Designing a nanobody against a Flavobacteriaceae antibiotic biosynthesis monooxygenase

A site made of helices beside a strand edge poses a mixed chemical problem. A binder has to cover hydrophobic side chains, find partners for exposed backbone groups and accommodate nearby charges, all in one pose. Here that site belongs to an antibiotic biosynthesis monooxygenase from Flavobacteriaceae.

The target sequence, possibly one domain of the protein: MIMEIMVKFELSAQENHIENIKVFFEKILQDTRDFDGCTGAQVSRSEQNPDKIVLIEYWESDTHFQKYLDWRKQTGDFNTLGSMLTTDPDIQIFELITTA

The starting nanobody: QVQLQESGGGLVQAGGSLRLSCAASGNTSGIDIVGWYRQAPGKERELVASISSSGSTNYADSVKGRFTISRDNAKNTVYLQMNSLKPEDTAVYYCAALVIRRGVSNPRTYTYTAYWGQGTQVTVSS

Backbone model:
């Protein structure tokens, strides 16, 4: 069954790297939004824990996300992102129940 | 599981060259990208160079034109050729392998796992 999904990346930034992470996402997120099957991508910062950053991506299907992920792995951007984090990202996939 | 063993560090005079090796063993077919990082005393760890499973490379601006990352797939080994070394290149160099996989027990997750080597000291004397 093909189902729309949301993918949540939880990121823990190194001290003094929040601005670098913002610039990094400003550079790469348009490629994400333009990728076949992406219907949205947003990066937000937690008010309660300012080192915590959440990237939310919306995809028409799990297969679209898998193709995007395979492509993104080749660009080196995951290595660049990882160098600014204190822990490995937490990546979770959600079935989209409603778009209201 | 991925295990990484670094070699090739040492003491070298400014202007000299070194070649670092990162030999991977274990489940190496799942490695998406290998990176070399360095950390000088009192500084944060920084990415130096990376090479993806497809062979795409990236370099920090501070090393472009001087360092070359390459891979020998038959040996499961990634190399960092460091030429025209400067005292500023003095650091502990680490390799790291990045594996991003769909969760087996929980297919609603992806695991993002970095495996690190032990580090090898590079010291560039003036």
């Amino acid at each position: 069954m093909i189902m729309e999904i949301m993918v949540k990346f939880e990121l823990s930034a190194q001290e003094n790297h929040i601005e670098n992470i913002k610039v990094f996402f400003e550079k790469i997120l348009q490629d994400t939004r333009d990728f076949d099957g992406c219907t949205g991508a947003q990066v937000s910062r937690s008010e309660q824990n300012p080192d915590k950053i959440v990237l939310i991506e919306y995809w028409e299907s799990d297969t679209h996300f898998q193709k995007y992920l395979d492509w993104r792995k080749q660009t080196g951007d995951f290595n660049t992102l990882g160098s600014m984090l204190t822990t490995d990202p937490d990546i979770q996939i959600f079935e989209l129940i409603t778009t209201a | 599981q991925v295990q990484l063993q670094e070699s090739g560090g040492g003491l070298v005079q400014a202007g000299g060259s070194l070649r670092l090796s990162c030999a991977a063993s274990g489940n190496t077919s799942g490695i998406d990208i290998v990176g070399w990082y360095r950390q000088a005393p009192g500084k944060e760890r920084e990415l130096v160079a990376s090479i993806s499973s497809s062979g795409s490379t990236n370099y920090a601006d501070s090393v472009k034109g001087r360092f070359t990352i390459s891979r020998d797939n038959a040996k499961n080994t990634v190399y960092l050729q460091m030429n025209s070394l400067k005292p500023e290149d003095t650091a502990v160099y680490y390799c790291a392998a990045l594996v991003i996989r769909r969760g087996v027990s929980n297919p609603r997750t992806y695991t993002y796992t970095a495996y690190w080597g032990q580090g090898t000291q590079v010291t560039v004397s003036s």

Nobody has measured binding here; all structures and outcomes come from computational prediction. Numbering is sequential along each chain and follows no antibody scheme.

At the start, the nanobody's CDR3 loop pairs its backbone with the target strand at I91 and I93 and lays side chains against target L69 and F78. CDR1 and CDR2 meet target K73, Q74 and T75. Each variant is made from the best design so far and compared with it.

R108D, in CDR3, is predicted to be strongly helpful and is carried forward. The arginine forms a salt bridge with target E95 and a main-chain hydrogen bond with target I93. Aspartate keeps only the main-chain bond. The salt bridge is evidently dispensable, but these contacts do not explain why reversing the charge gains so much.

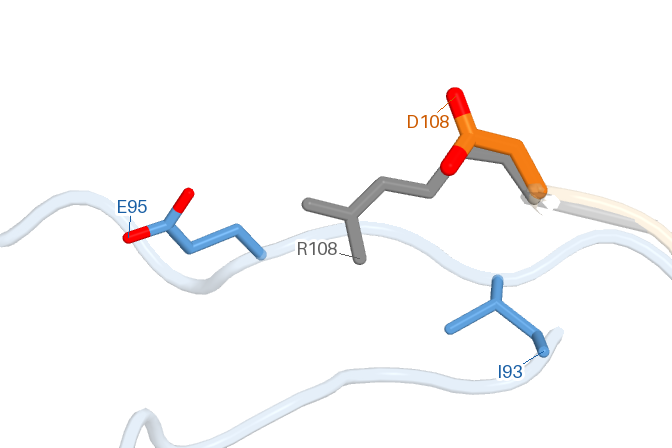
R108D beside target I93 and E95, with the old side chain in gray, the new one in orange and target residues in blue. Each close-up shows one of several predicted models, with close polar atoms joined by dashes; the text follows the consensus of the predictions, so the two can differ.

I33N+D108I, spanning CDR1 and CDR3, is predicted to be very harmful. Beforehand, binder I33 rests on target N79 and binder D108 pairs with the backbone of target I93. Afterward, the nanobody cannot be placed reliably, so there are no new contacts to read. One change removes a hydrophobic side chain and the other removes a charge, and either could be responsible.

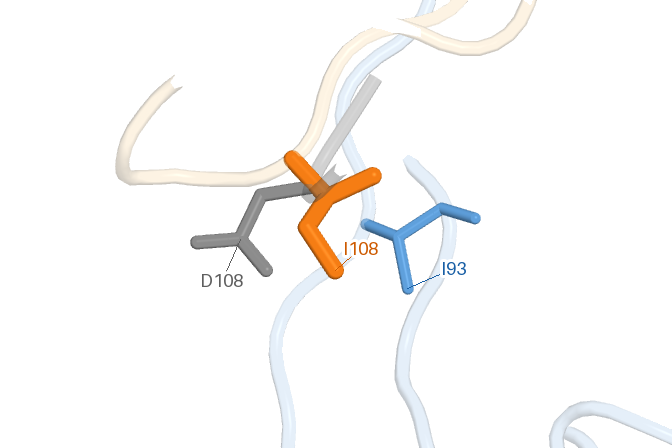
The D108I change with target I93.

For I100H in CDR3, the predicted effect is harmful. Isoleucine lies against target K73 and F78 and hydrogen bonds to K73 through its backbone. Histidine finds no lasting contact, and the nanobody moves, breaking the salt bridge from binder R102 to target D62. A polar ring is probably a poorer match for a phenyl group and the hydrocarbon stem of a lysine.

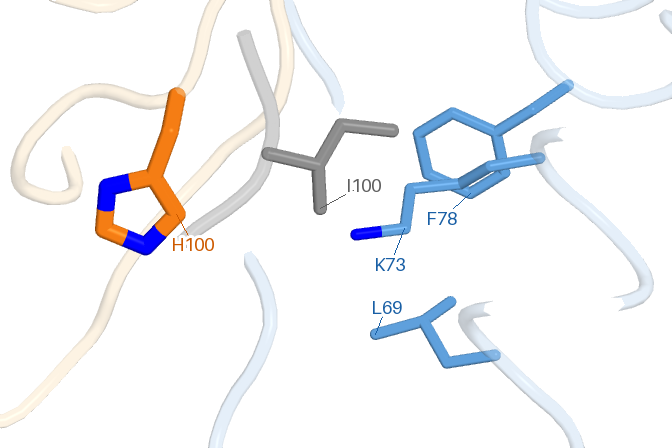
I100H among target L69, K73 and F78.

The CDR1 change I33L is predicted to be harmless but brings no gain, so I33 stays. Leucine preserves the contact with target N79 and also reaches target K73. The position seems to accept either aliphatic shape, and an added contact need not make a better design.

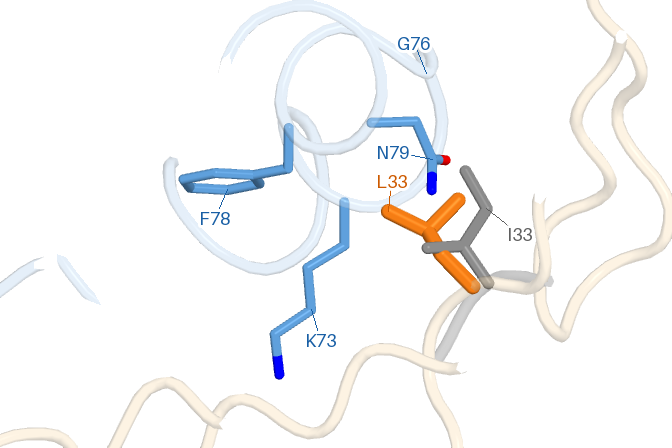
I33L with target K73, G76, F78 and N79.

Combining CDR2 and CDR3 changes in S52D+Y110Q is predicted to be strongly harmful. Binder D52 still hydrogen bonds to target Q74 but loses the serine's packing there. Binder Q110 retains the backbone bond to target I91 while giving up the tyrosine's contacts with target F65, L69, I91 and I93, and the pose changes. Uncovering that hydrophobic patch is a plausible cost, although this variant cannot separate the two changes.

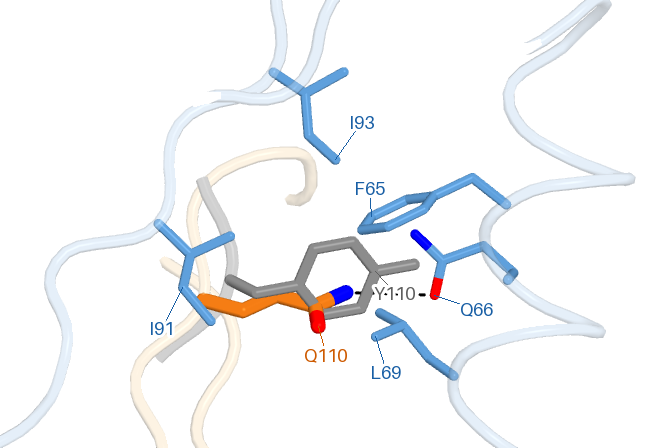
Y110Q near target F65, Q66, L69, I91 and I93.

Y112R, in CDR3, is predicted to be very harmful. The tyrosine sits against target F78, D88 and P89 and hydrogen bonds to the F78 backbone. With arginine, no dependable binding arrangement emerges. Target D88 might look like a partner for a positive charge, but the neighboring phenylalanine and proline probably need a hydrophobic ring over them.

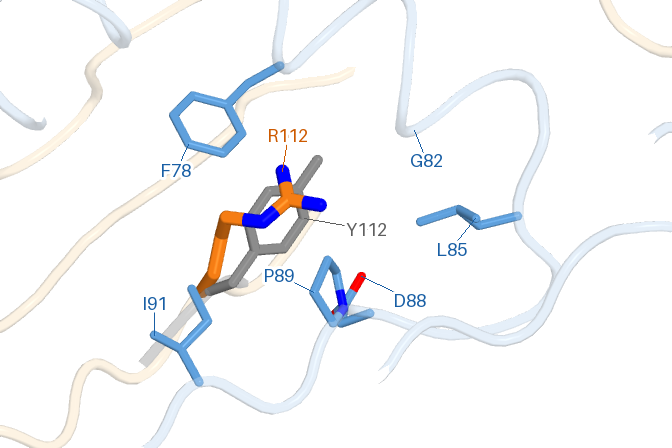
Y112R laid onto the earlier design's pose, with target F78, G82, L85, D88, P89 and I91.

S52T+Y112F is predicted to be harmful. Binder T52 still touches target Q74 but lacks the serine's hydrogen bond. Binder F112 stays on target F78 and P89, losing the bond to the F78 backbone and the contact with target D88. Both changes are chemically conservative, yet each removes a polar interaction, and the cost cannot be assigned to either alone.

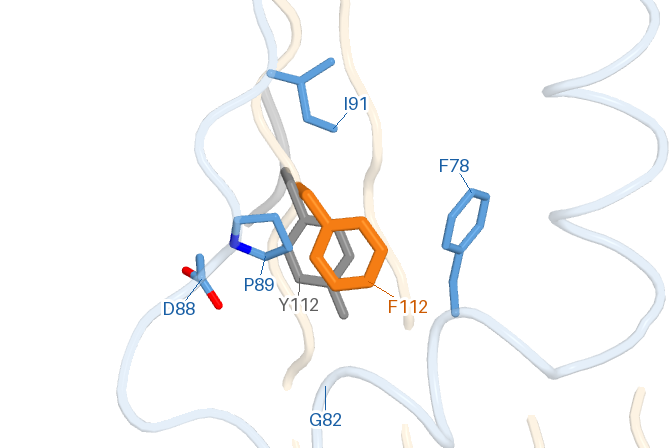
Y112F beside target F78, G82, D88, P89 and I91.

Trimming a CDR3 side chain with R102A is also predicted to be harmful. Arginine makes a salt bridge with target D62 and leans on target I93, whereas alanine holds on to neither. As the nanobody repositions, binder I100 leaves target F78 and binder Y110 leaves target F65. In this design, the arginine may help hold the loop over the hydrophobic surface.

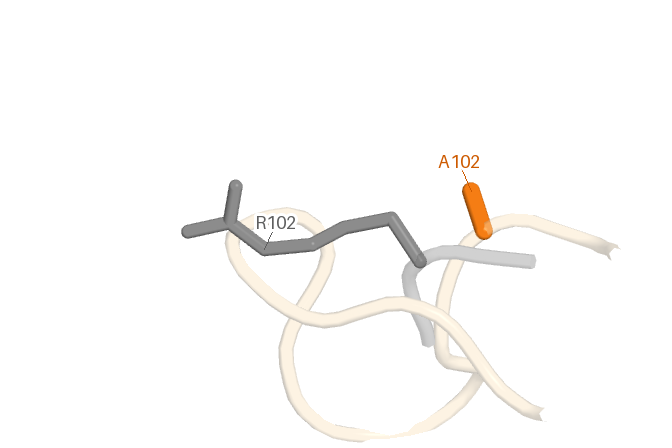
R102A with the old binder laid onto the new pose and no target residue near enough to draw.

With D32N+S56R, in CDR1 and CDR2, the predicted effect is strongly harmful. Binder N32 remains against target K73, but a neutral amide cannot reproduce the aspartate's salt bridge. Binder R56 settles against target Q74, which the serine only grazes. Both changes make the binder more positive near a target lysine, which may be unfavorable, though their separate shares are unknown.

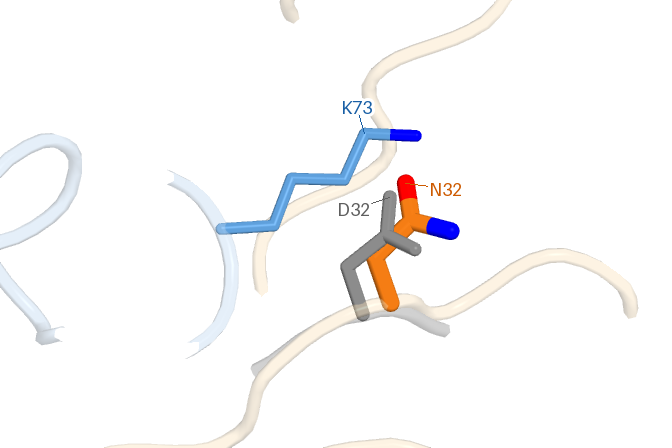
D32N next to target K73.

On its own, Y110N is predicted to be very harmful. The backbone bond to target I91 survives, but the tyrosine's packing against target F65, L69, I91 and I93 disappears. The pose moves, and binder I100 comes off target F78. Strand pairing therefore seems insufficient here, and a short polar amide is likely a poor cover for that patch.

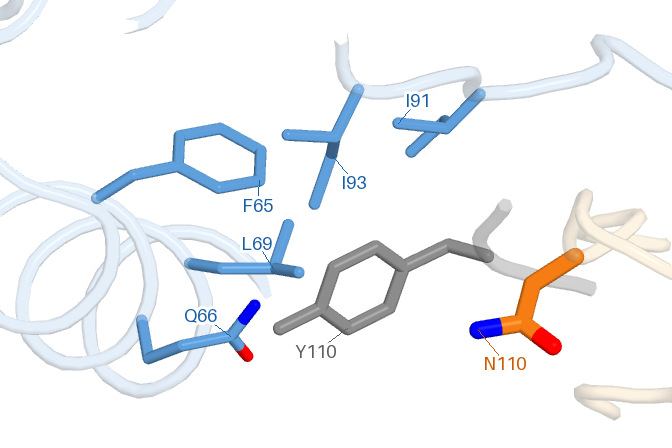
Y110N with target F65, Q66, L69, I91 and I93.

The CDR3 pair I100L+Y112F is predicted to be helpful, and both join R108D in the best design so far. Binder L100 rests on target L69 in place of K73 and F78. Binder F112 gives up the tyrosine's hydrogen bond and touches target F78, P89 and now I91. The nanobody resettles, losing the salt bridge from its R102 to target D62 while its Y37, S50 and A97 gain hydrogen bonds to target G76, Q74 and N79, respectively. Y112F also appears in the unfavorable pair with S52T, so its own contribution is unresolved and the credit belongs to the combination.

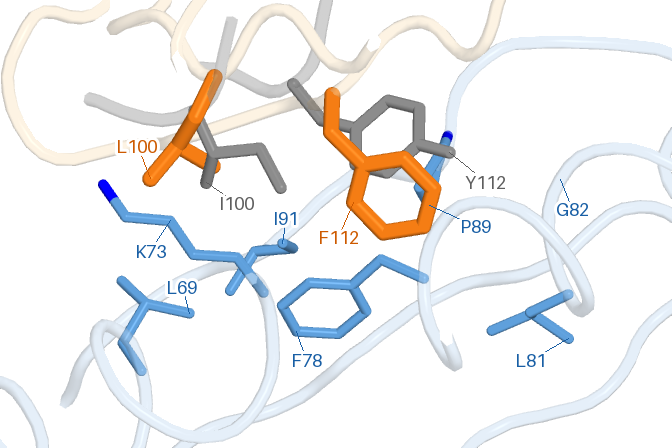
I100L+Y112F among target L69, K73, F78, P89 and I91.

Y110M is predicted to be helpful and is kept as well. In the resettled pose, the tyrosine hydrogen bonds to target Q66 and lies on target I91 and I93. Methionine contacts target L69 and I91 and preserves the backbone pairing, while binder L100 lets go of L69. Taken with the asparagine and glutamine variants, this suggests that the position needs hydrophobic reach, which a flexible chain can supply without a ring.

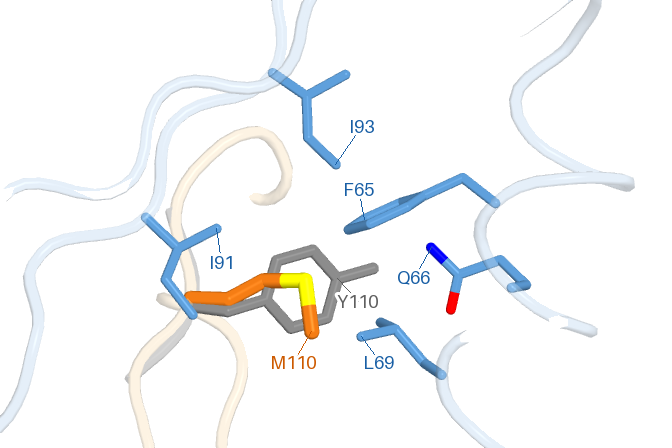
Y110M beside target F65, Q66, L69, I91 and I93.

A strongly harmful effect is predicted for F112H. Histidine stays on target F78 but trades the phenylalanine's contacts with target P89 and I91 for packing and a hydrogen bond with target K73. Binder R101 also loses its salt bridge to target D88, and binder T111 its bond to the target P89 backbone. Aromatic shape alone seems inadequate, since the smaller, more polar ring leaves part of the hydrophobic surface behind.

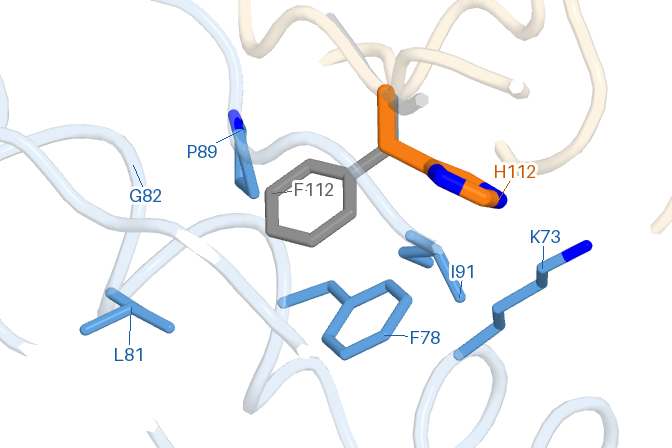
F112H with target K73, F78, L81, G82, P89 and I91.

S52I+Y115R, in CDR2 and CDR3, is predicted to be harmful. Binder S52 only brushes target Q74, and isoleucine makes no persistent contact. Binder Y115 hardly reaches target N79, whereas arginine bonds to it through the backbone and forms a salt bridge with target D88. Meanwhile, hydrogen bonds around target Q74 reshuffle and binder L47 leaves target T75. Those disturbances may outweigh the new charge pair, but neither change is isolated.

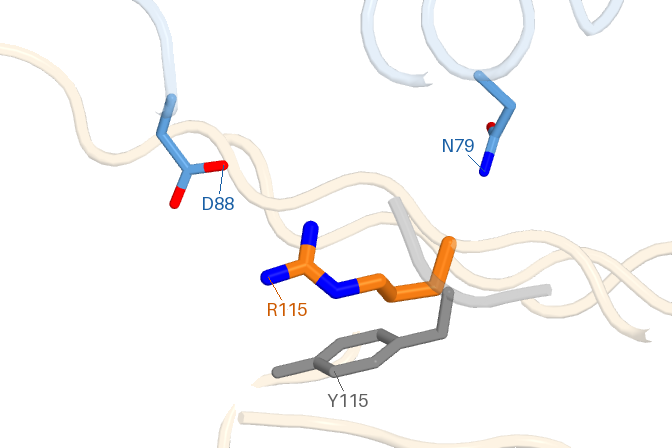
Y115R near target N79 and D88.

Enlarging a CDR3 residue with A114M is predicted to be very harmful. Alanine sits against target N79. Methionine keeps that contact, reaches target G82 and adds a backbone hydrogen bond to target D88. However, the binder's framework residues Y37 and L47 lose their hold on target G76 and T75. The extra bulk appears to buy local contacts at the expense of the wider fit.

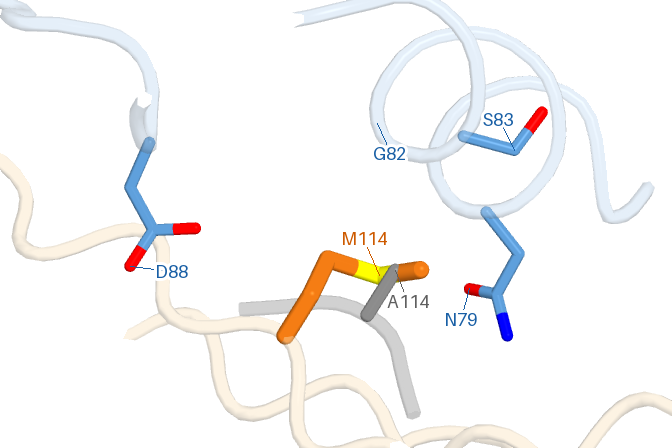
A114M among target N79, G82, S83 and D88.

L98W, near the base of CDR3, is predicted to be strongly harmful. Leucine nestles among target K73, F78 and N79, while tryptophan touches N79 and G82. The nanobody shifts, separating its I33 from target Q74 and its Y37 from target G76. The indole is probably too large for the space that leucine fills.

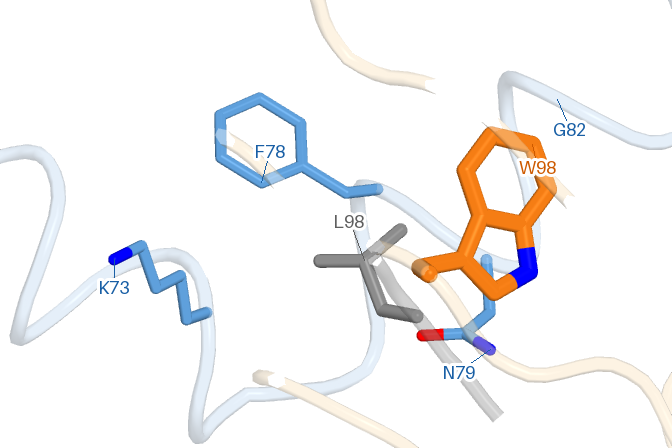
L98W with target K73, F78, N79 and G82.

A114K is predicted to be very harmful too. Lysine loses the alanine's contact with target N79 and only skims target D88. The altered pose restores the salt bridge between binder R102 and target D62, but again pulls binder Y37 from target G76. Since methionine and lysine share that loss, size is a likelier cause than charge.

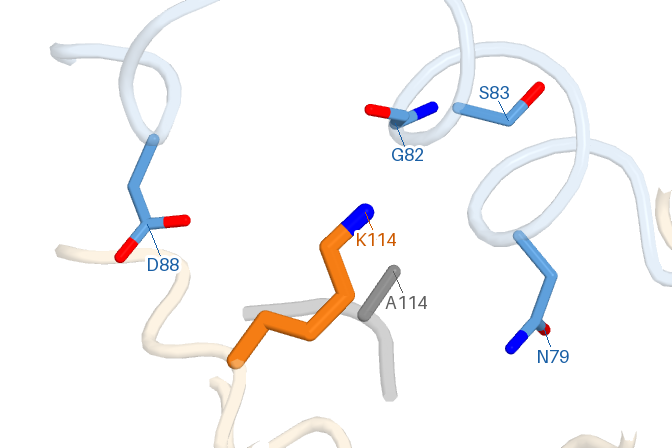
A114K beside target N79, G82, S83 and D88.

The best design overall is R108D+I100L+Y110M+Y112F, which is predicted to be far better than the start and has a confidently modelled interface.

Its sequence: QVQLQESGGGLVQAGGSLRLSCAASGNTSGIDIVGWYRQAPGKERELVASISSSGSTNYADSVKGRFTISRDNAKNTVYLQMNSLKPEDTAVYYCAALVLRRGVSNPDTMTFTAYWGQGTQVTVSS

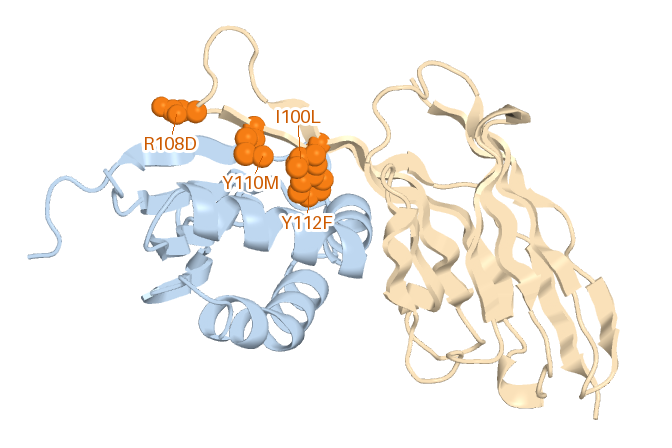
The whole final complex, with the target in pale blue, the binder in pale orange and side chains that differ from the start as orange spheres.

The predictions favor a CDR3 that pairs its backbone with target I91 and I93 while covering the adjacent hydrophobic surface. On the binder, that means methionine at 110 against target L69 and I91, a hydrophobic ring at 112 against target F78 and P89, and a leucine-sized residue at 98. Binder position 100 does best as an aliphatic residue, with leucine favored in combination with F112. Aspartate is preferred to arginine at binder 108, for reasons the contacts leave open.

Around this core, the modelled interface pairs binder D32 with target K73, binder R101 with target D88 and binder E44 with target K27. Binder Y37, L47, S50 and N58 hold the target stretch from Q74 to G76, and a small residue at binder 114 appears to let them sit there. The predictions argue against amides at binder 110, histidine or arginine at 112, histidine at 100 and extra bulk at 98 or 114. They give little reward for a new hydrogen bond or salt bridge that comes at the cost of the surrounding fit.